Single-residue mutations in a minibinder against a Tat pathway signal sequence domain protein

The target is a Tat pathway signal sequence domain protein from Sphingopyxis, and the sequence used here may be one domain of it.

Target sequence: MFLATLLLAANPVAKVPPPVTTAPRPITCSDDCISPVEAVTYASYLAPKAGIAGTFRMEVKAVGEQKGIYYLNSETDYRDRNCLTIAIPAAVMAELAEGEGLAAAEKRFKGRTIMVRGVAQRVKIAFFDDSGKPTDKYYYQVQIRIGQAAQIGPRVRQRGGFTYDGPASAQP

Starting binder, 82 residues: MIFERKKLTNEEKIFFLDILYFYLKNHPEIFAETVRQRKKHEDKDSDIYQILSVIDENIDKKSTEELLELIEGMREYLRRKQ

Structure prediction before any mutation:
């Protein structure tokens, strides 16, 4: 279950996939993009239940993978209290990166500035013991979980032609 | 510093107002929706609900600059009490 990344080990959480869309609009946020520190602060203190919907801009400092979900982190340490994390199911990552696995995701995203349309939500991350059972220890993370490649810009450049890998706002 | 208690210290109220101030200043177009959604889930006798109610009563009546002035006035009032 892709949207169960927050509680992967003992208690999977199922989410309905996003609806199919026909033609995505370009992702753009001029001066009003929400930064990672803003996203974490607003989602944690202003909207801990509903989250903050908007367009977010971040530099990807680290990329991780666990059980078919890829994570783009705004901090080197994903447990940093200022870290905003983008959670991307493998099926969506396959549309974004060239190739499979963590190395392909890192090649596509690590060190790049991205824009993400979605909802920044505070999520509880349980710690698990050696037998795979959840403990009563946990921490909070702020995540944007995406279901469609169109939620991330700039988009992956298509192969086989003369294409321009410009900013997301430069789409025709 | 999750505000889950009904009663907050003045320092905690000021911190919450600081966050609201920054949010309104930087993202005025989504401020009202966030305030209204948070208010829906707050206990009506909590300090957070009371703060959000004052702001919500003014969102449709005041410009962004006037709302920023309102929030600053609320912060100043709390600083002067202790």
């Amino acid at each position: 279950m892709f949207l169960a990344t927050l509680l992967l080990a003992a208690n999977p959480v199922a989410k309905v996939p996003p609806p199919v869309t026909t033609a995505p609009r370009p992702i753009t946020c001029s001066d009003d993009c929400i930064s990672p520190v803003e996203a974490v602060t607003y989602a944690s203190y202003l909207a801990p239940k509903a989250g903050i919907a908007g367009t977010f801009r971040m530099e990807v400092k680290a990329v991780g993978e666990q059980k078919g979900i890829y994570y783009l982190n705004s901090e080197t340490d994903y447990r940093d209290r200022n870290c905003l994390t983008i959670a991307i199911p493998a099926a969506v990552m396959a549309e974004l990166a060239e190739g499979e696995g963590l190395a392909a995701a890192e090649k596509r995203f690590k060190g790049r500035t991205i824009m993400v349309r979605g909802v920044a939500q505070r999520v509880k991350i349980a710690f698990f013991d050696d037998s795979g059972k959840p403990t009563d220890k946990y921490y909070y993370q702020v995540q944007i979980r995406i279901g469609q490649a169109a939620q991330i810009g700039p988009r992956v450049r298509q192969r086989g032609g003369f294409t321009y890998d410009g900013p997301a706002s430069a789409q025709p | 510093m999750i505000f889950e208690r009904k009663k907050l210290t003045n320092e905690e109220k000021i911190f919450f107002l600081d966050i609201l101030y920054f949010y309104l200043k930087n993202h005025p177009e989504i401020f009202a929706e966030t305030v209204r959604q948070r208010k829906k889930h707050e206990d009506k006798d909590s300090d957070i609900y009371q703060i959000l109610s004052v702001i919500d009563e003014n969102i449709d009546k005041k410009s962004t600059e006037e709302l920023l002035e309102l929030i600053e006035g609320m912060r100043e009032y709390l600083r002067r009490k202790q």

Both the structures and the binding outcomes described here are computed from modelled complexes of target and binder; none has been measured.

Trial 1 applies I19E to the starting design, which is the first running best. I19 sits on the binder's first helix and packs against four target residues, T41, Y42, Y45 and L46. Carrying I19E, the binder is predicted to be severely impaired in binding in relation to the running best, so I19 stays. The model no longer places the variant with confidence, and new contacts for E19 cannot be read. The likely reason is charge: glutamate is poorly suited to a largely nonpolar surface that isoleucine covers well.

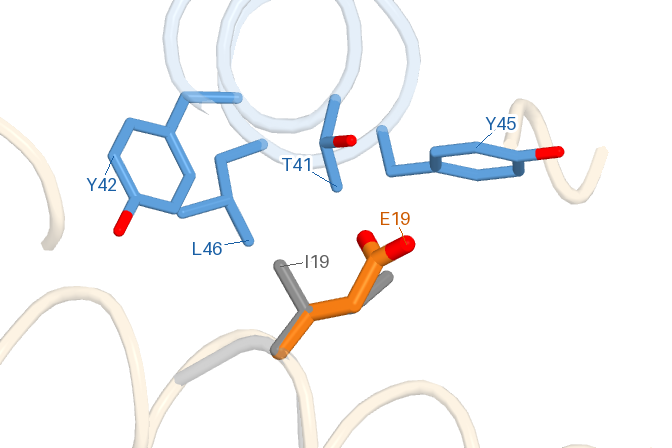
Close-up of I19E laid onto the earlier design's pose, with the old side chain in gray, the new one in orange and target residues T41, Y42, Y45 and L46 in blue. The close-ups each come from a single predicted structure, whose polar contacts are dashed; the text goes by what most predictions agree on, which may be fewer bonds.

Trial 2 applies H27G. H27 lies in the loop after the first helix. Its side chain hydrogen-bonds to the backbone of the target's D32, it forms another hydrogen bond to E38, and it packs against D32, I34, E38 and Y42. H27G is likely a setback by the prediction, and the histidine is kept. G27 has no lasting contact with the target, and the binder shifts in its pose. The binder's E29 also moves away from D32, but those two carry the same charge, so losing that proximity should cost little. Glycine has no side chain with which to replace the histidine's contacts, which probably accounts for the loss.

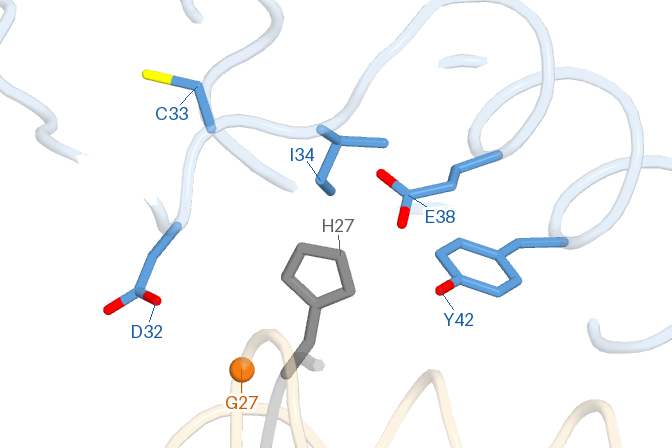
Close-up of H27G, with target residues D32, C33, I34, E38 and Y42 drawn.

Trial 3 applies F22E. F22 is on the first helix, where it only grazes the target's Y42. Following F22E, the modelled binder–target complex shows improved binding, and the running best now carries E22. The new glutamate makes the same marginal contact with Y42, so the contacts do not explain the gain. One possible reading is that a charged residue suits this sparsely covered position better than a large nonpolar ring.

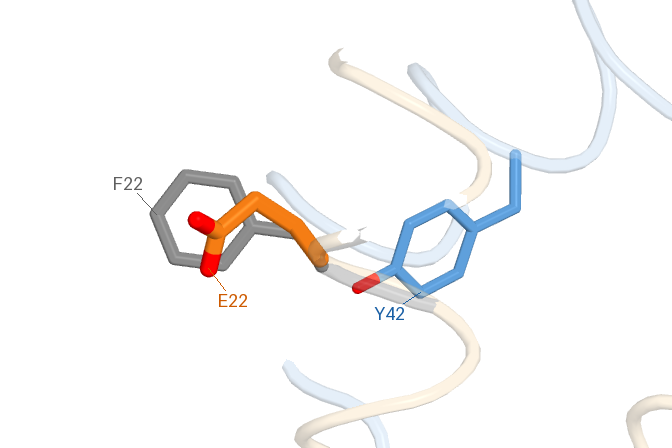
Close-up of F22E, with target residue Y42 drawn.

Trial 4 applies L20D to the F22E binder. L20, also on the first helix, packs against the target's L46. With L20D in place, binding to the target is predicted to be much weaker than for the running best, and L20 is retained. D20 still lies against L46, but the second helix settles differently. The binder's R38 gives up its hydrogen bond to the backbone of Y45 and its packing on P48, touching A47 instead, while H41 gains contact with A50. Placing a charged side chain against a nonpolar leucine is the probable cause.

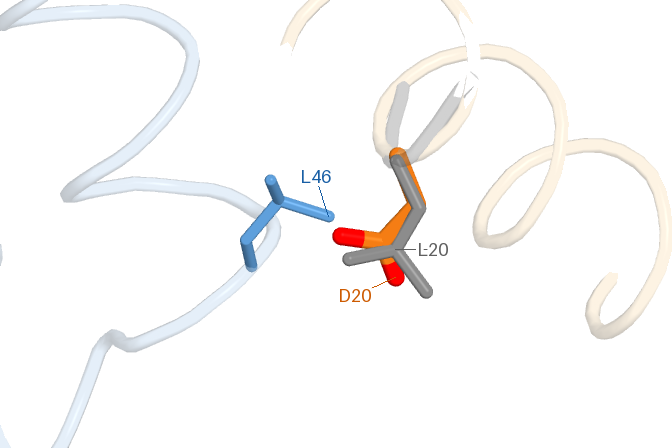
Close-up of L20D, with the old binder laid onto the new pose and target residue L46 drawn.

Trial 5 applies E4L. E4 belongs to the loop at the start of the binder and lies at the margin of the target's R122 and Y140. Carrying E4L, the binder is predicted to be impaired in binding in relation to the running best, and E4 remains. L4 keeps no steady contact with the target. The simplest inference is that leucine gives up a negative charge that was near the positively charged R122.

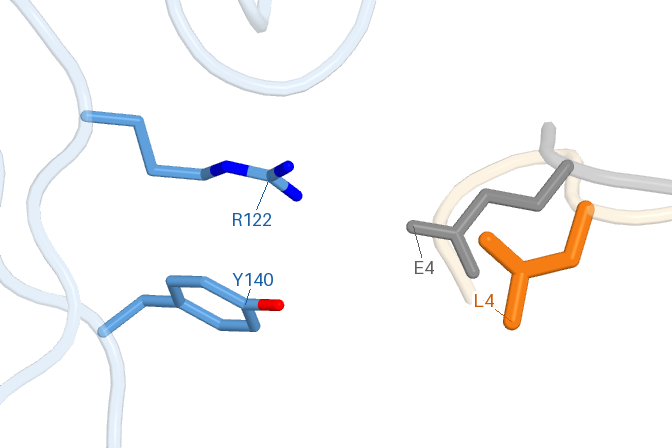
Close-up of E4L, with target residues R122 and Y140 drawn.

Trial 6 applies Q37E. Q37 is on the second helix and makes only slight contact with the target's A50. Q37E is likely a setback in the computed ranking, and the glutamine stays. E37 actually packs more fully against A50 than Q37 did, so the amount of contact does not account for the result. A charge held against a small nonpolar residue may be less welcome than a neutral polar group.

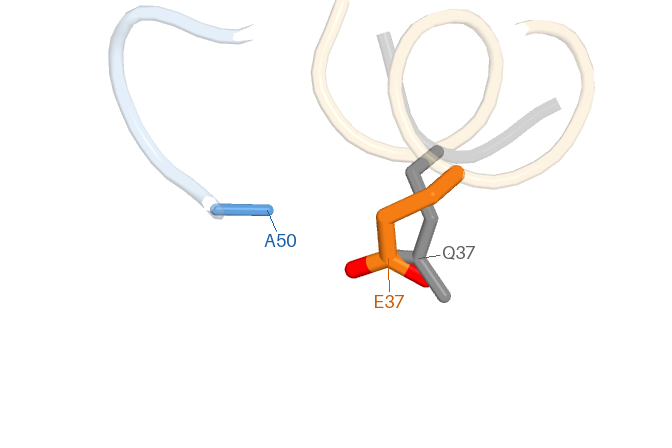
Close-up of Q37E, with target residue A50 drawn.

Trial 7 applies Q37K at the same position, where Q37 again has only its slight contact with A50. Following Q37K, the modelled binder–target complex shows badly impaired binding, and Q37 is kept once more. K37 also packs against A50. Glutamate and lysine carry opposite charges and both are predicted to lose to glutamine, which suggests that charge of either sign is unfavorable here, although the contacts do not show why lysine fares worse.

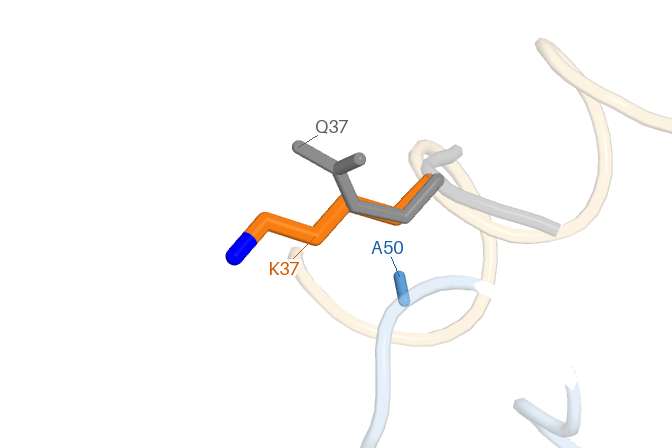
Close-up of Q37K, with target residue A50 drawn.

Trial 8 applies F3W. F3 is in the opening loop of the binder and packs against the target's Y45. With F3W in place, binding to the target is predicted to be weaker than for the running best, and the phenylalanine is retained. W3 still packs on Y45, so the listed contacts do not separate the two versions. Both residues are aromatic, leaving the larger size of tryptophan as a possible but unproven cause.

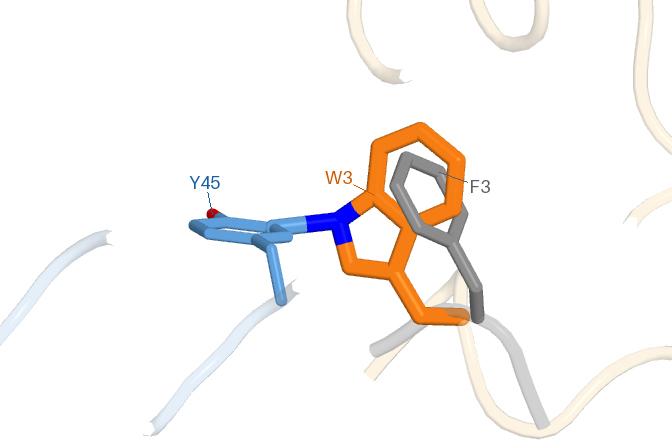
Close-up of F3W, with target residue Y45 drawn.

Trial 9 applies H27V, returning to the loop after the first helix. In the running best, H27 packs against the target's I34, E38 and Y42 and hydrogen-bonds to E38. Carrying H27V, the binder is predicted to be impaired in binding in relation to the running best, and H27 stays. V27 keeps only the contact with I34. The pose shifts, and the neighboring N26 gains a hydrogen bond to Y42, which does not appear to compensate. Valine's side chain cannot form hydrogen bonds, so the likely cost is the lost polar contact with E38.

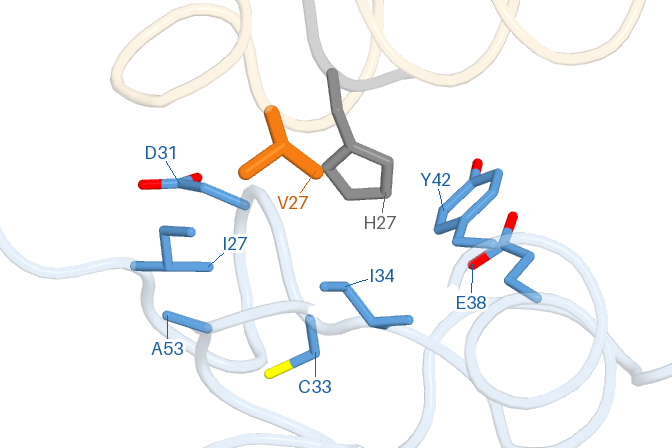
Close-up of H27V, with target residues including I34, E38 and Y42 drawn.

Trial 10 applies Y23W. Y23 is on the first helix and packs against the target's Y42, L46 and I52. Y23W is likely a serious setback according to the prediction, and the tyrosine is kept. The model does not settle on a reliable placement for the variant, so its contacts are unknown. Tryptophan is also aromatic but larger, and it may simply not fit the space that tyrosine fills.

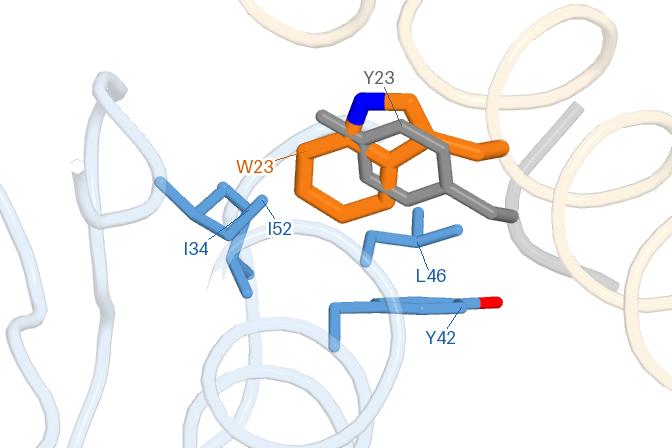
Close-up of Y23W, with target residues I34, Y42, L46 and I52 drawn.

Trial 11 applies I19Y, a second mutation at the position of trial 1. I19 still packs against the target's T41, Y42, Y45 and L46. Following I19Y, the modelled binder–target complex shows severely impaired binding, and I19 is retained. As with I19E, no dependable placement emerges. Tyrosine lacks the charge of glutamate but is much bulkier than isoleucine and brings a polar hydroxyl group, so size is a plausible obstacle here.

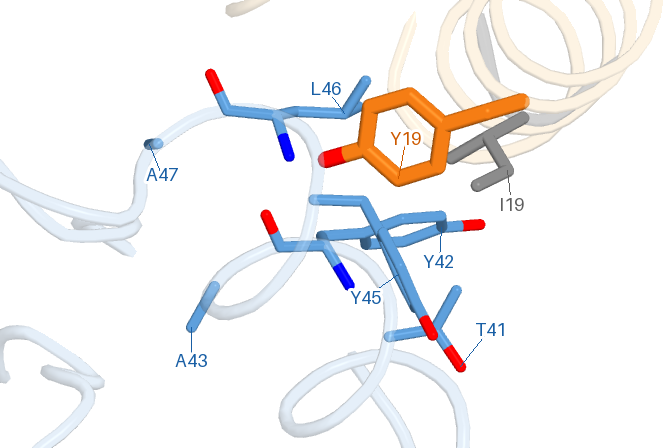
Close-up of I19Y laid onto the earlier design's pose, with target residues including T41, Y42, Y45 and L46 drawn.

Trial 12 applies E22Q, which acts on the glutamate introduced in trial 3. E22 has only marginal contact with the target's Y42. With E22Q in place, binding to the target is predicted to be weaker than for the running best, and E22 remains. Q22 lies at the edge of both E38 and Y42, so it touches slightly more of the target, not less. The two side chains are similar in size, which points to the lost negative charge, though no contact shows what that charge does.

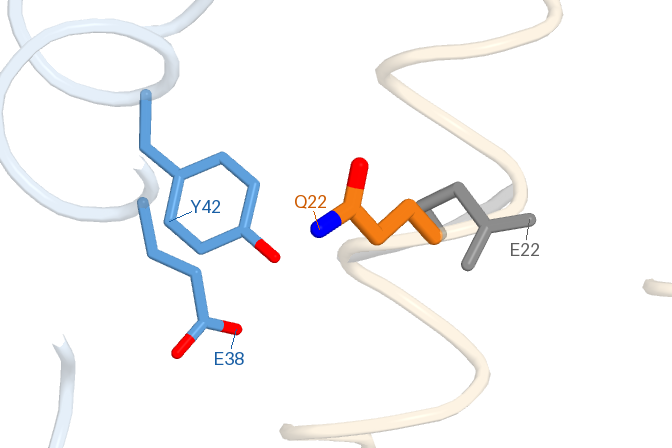
Close-up of E22Q, with target residues E38 and Y42 drawn.

Trial 13 applies F15L. F15 is near the start of the first helix and packs against the target's Y45. Carrying F15L, the binder is predicted to be improved in binding in relation to the running best, which now carries E22 and L15. The new leucine has no steady contact with the target, so a contact is lost while the prediction improves, and the interface does not explain it. Leucine is smaller and not aromatic, and the ring may not have been needed against Y45.

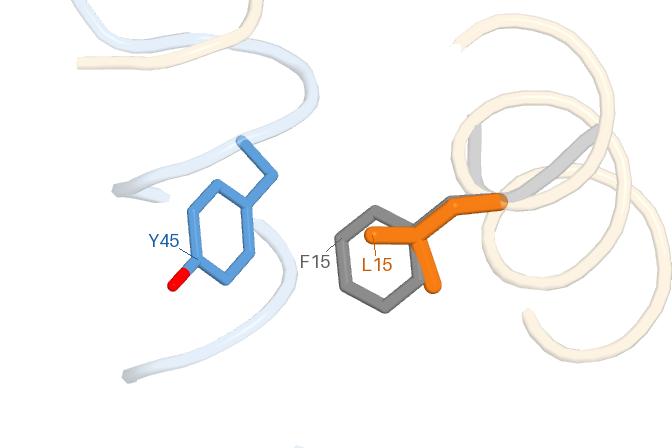
Close-up of F15L, with target residue Y45 drawn.

Trial 14 applies H41E. H41 is on the second helix and packs against the target's K49. H41E is likely an improvement by the computed ranking, and it joins F22E and F15L in the running best. E41 packs on K49 as the histidine did. Glutamate is negatively charged and lysine positively charged, so attraction between them is a reasonable explanation.

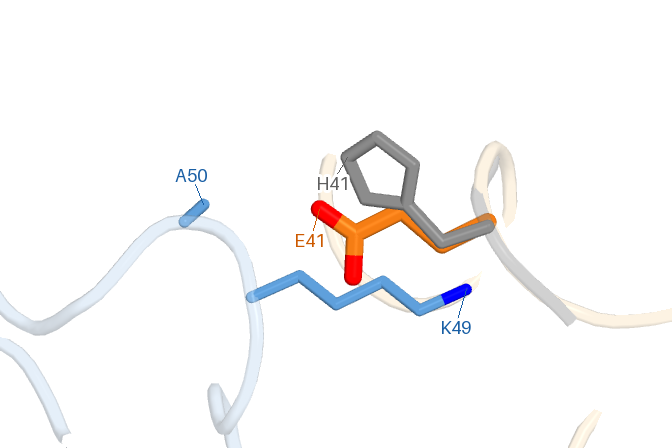
Close-up of H41E, with target residues K49 and A50 drawn.

Trial 15 applies E29D. E29 is at the start of the second helix, close to the target's D32, which has the same negative charge. Following E29D, the modelled binder–target complex shows essentially unchanged binding, and the running best keeps E29. D29 remains near D32. Elsewhere, the binder's M1 gains packing on Y140 and I2 on Y45, without a visible benefit. Because aspartate preserves the charge, the unfavorable pairing with D32 is probably preserved too.

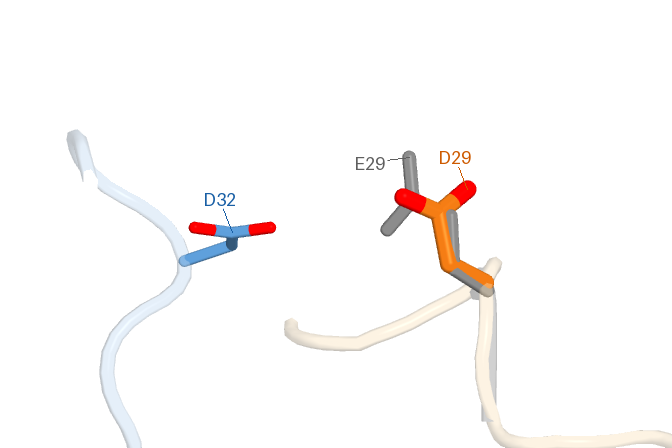
Close-up of E29D, with target residue D32 drawn.

Trial 16 applies N10D. N10 is on the first helix and has no steady contact with the target. With N10D in place, binding to the target is predicted to be about the same as for the running best, and N10 is kept. D10 makes no steady contact either. A change at a position away from the target would be expected to have little direct effect.

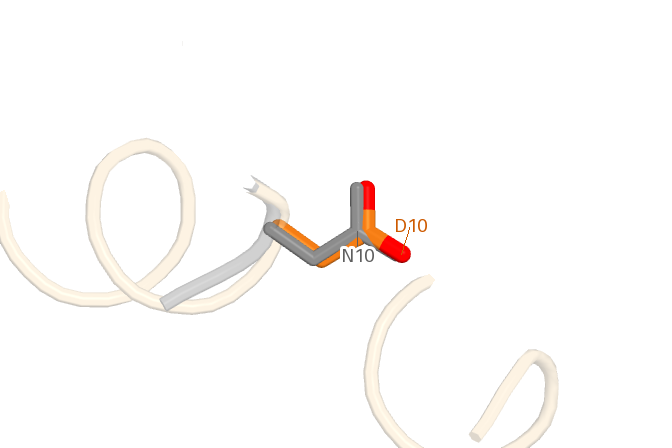
Close-up of N10D, where no target residue is close enough to be drawn.

Trial 17 applies M1E. M1, the first residue of the binder's opening loop, packs against the target's Y45. Carrying M1E, the binder is predicted to be practically unchanged in binding in relation to the running best, and the methionine stays. E1 leaves Y45, forms a hydrogen bond to Y138 and packs on Y140. The new contacts may offset the lost one, so a polar residue seems tolerated here.

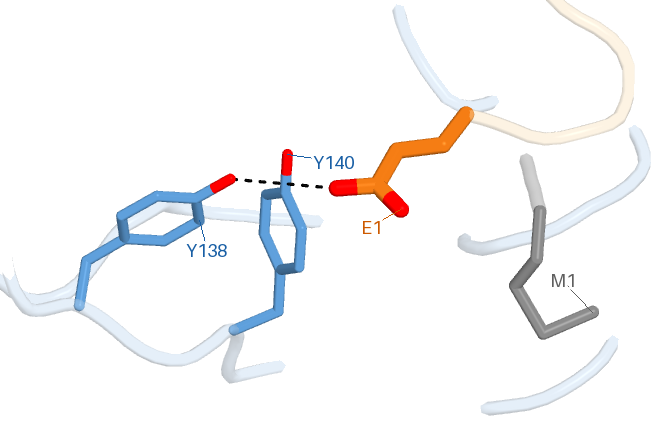
Close-up of M1E, with the old binder laid onto the new pose and target residues Y138 and Y140 drawn.

Trial 18 applies T34S. T34 is on the second helix, at the fringe of the target's L46, A47 and I52. T34S is likely a major setback in the prediction, and T34 is retained. S34 makes only a light contact with I52. Serine is the smaller of the two, lacking threonine's methyl group, and this may reduce nonpolar contact, but so large a predicted drop is more than these faint contacts explain.

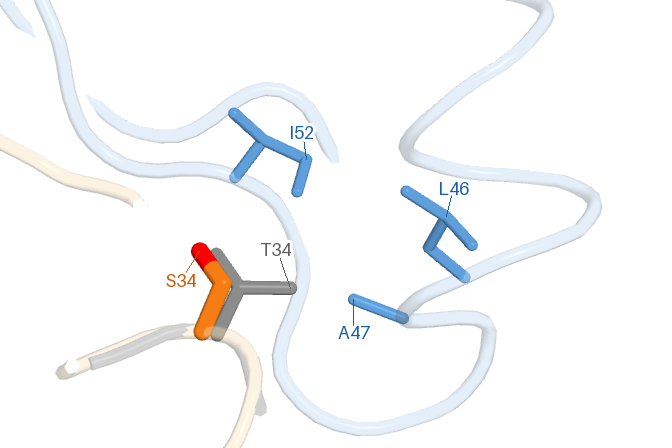
Close-up of T34S, with target residues L46, A47 and I52 drawn.

The overall best is therefore the binder from trial 14, the starting design with F15L/F22E/H41E. It is predicted to bind far better than the starting design, and its modelled interface is confident.

Final binder: MIFERKKLTNEEKILFLDILYEYLKNHPEIFAETVRQRKKEEDKDSDIYQILSVIDENIDKKSTEELLELIEGMREYLRRKQ

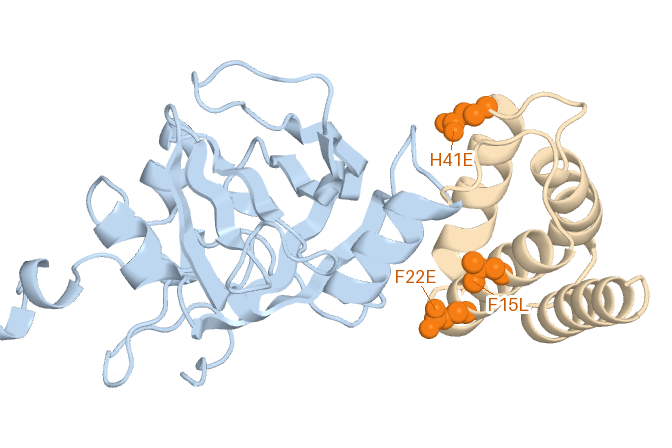
The whole final complex, with the target in pale blue, the binder in pale orange and the side chains that differ from the starting design as orange spheres.

The predictions favor a binder whose first helix covers the target's helical surface around T41, Y42, Y45 and L46 with well-fitted, mostly nonpolar side chains. I19 is central: neither a charged glutamate nor a bulky tyrosine is predicted to replace it. L20 should stay nonpolar against L46, at least to the extent of avoiding aspartate. Y23 fills the area around Y42, L46 and I52, and tryptophan is not an adequate substitute. In the opening loop, F3 is preferred to tryptophan against Y45.

Polar groups are favored where the target offers partners. H27 does this at D32 and E38, and neither glycine nor valine makes up for it. Negative charge is favored near the target's basic residues: E4 forms a salt bridge with R122 in the final model, and E41 lies against K49. On the second helix, R38 hydrogen-bonds to the backbone of Y45 and L46 and packs on P48; no mutation tested it directly. Q37, beside A50, is best left neutral, since both charges tried there are predicted to weaken binding.

Other preferences are less well explained. At position 22, glutamate is favored over both phenylalanine and glutamine, although it scarcely meets the target. Leucine is favored over phenylalanine at position 15 despite losing contact with Y45, and threonine over serine at position 34. These cases caution against judging a mutation by its contacts alone. M1E, N10D and E29D make little predicted difference, and the closeness of E29 to D32 remains a like-charge pairing that shortening the side chain does not relieve.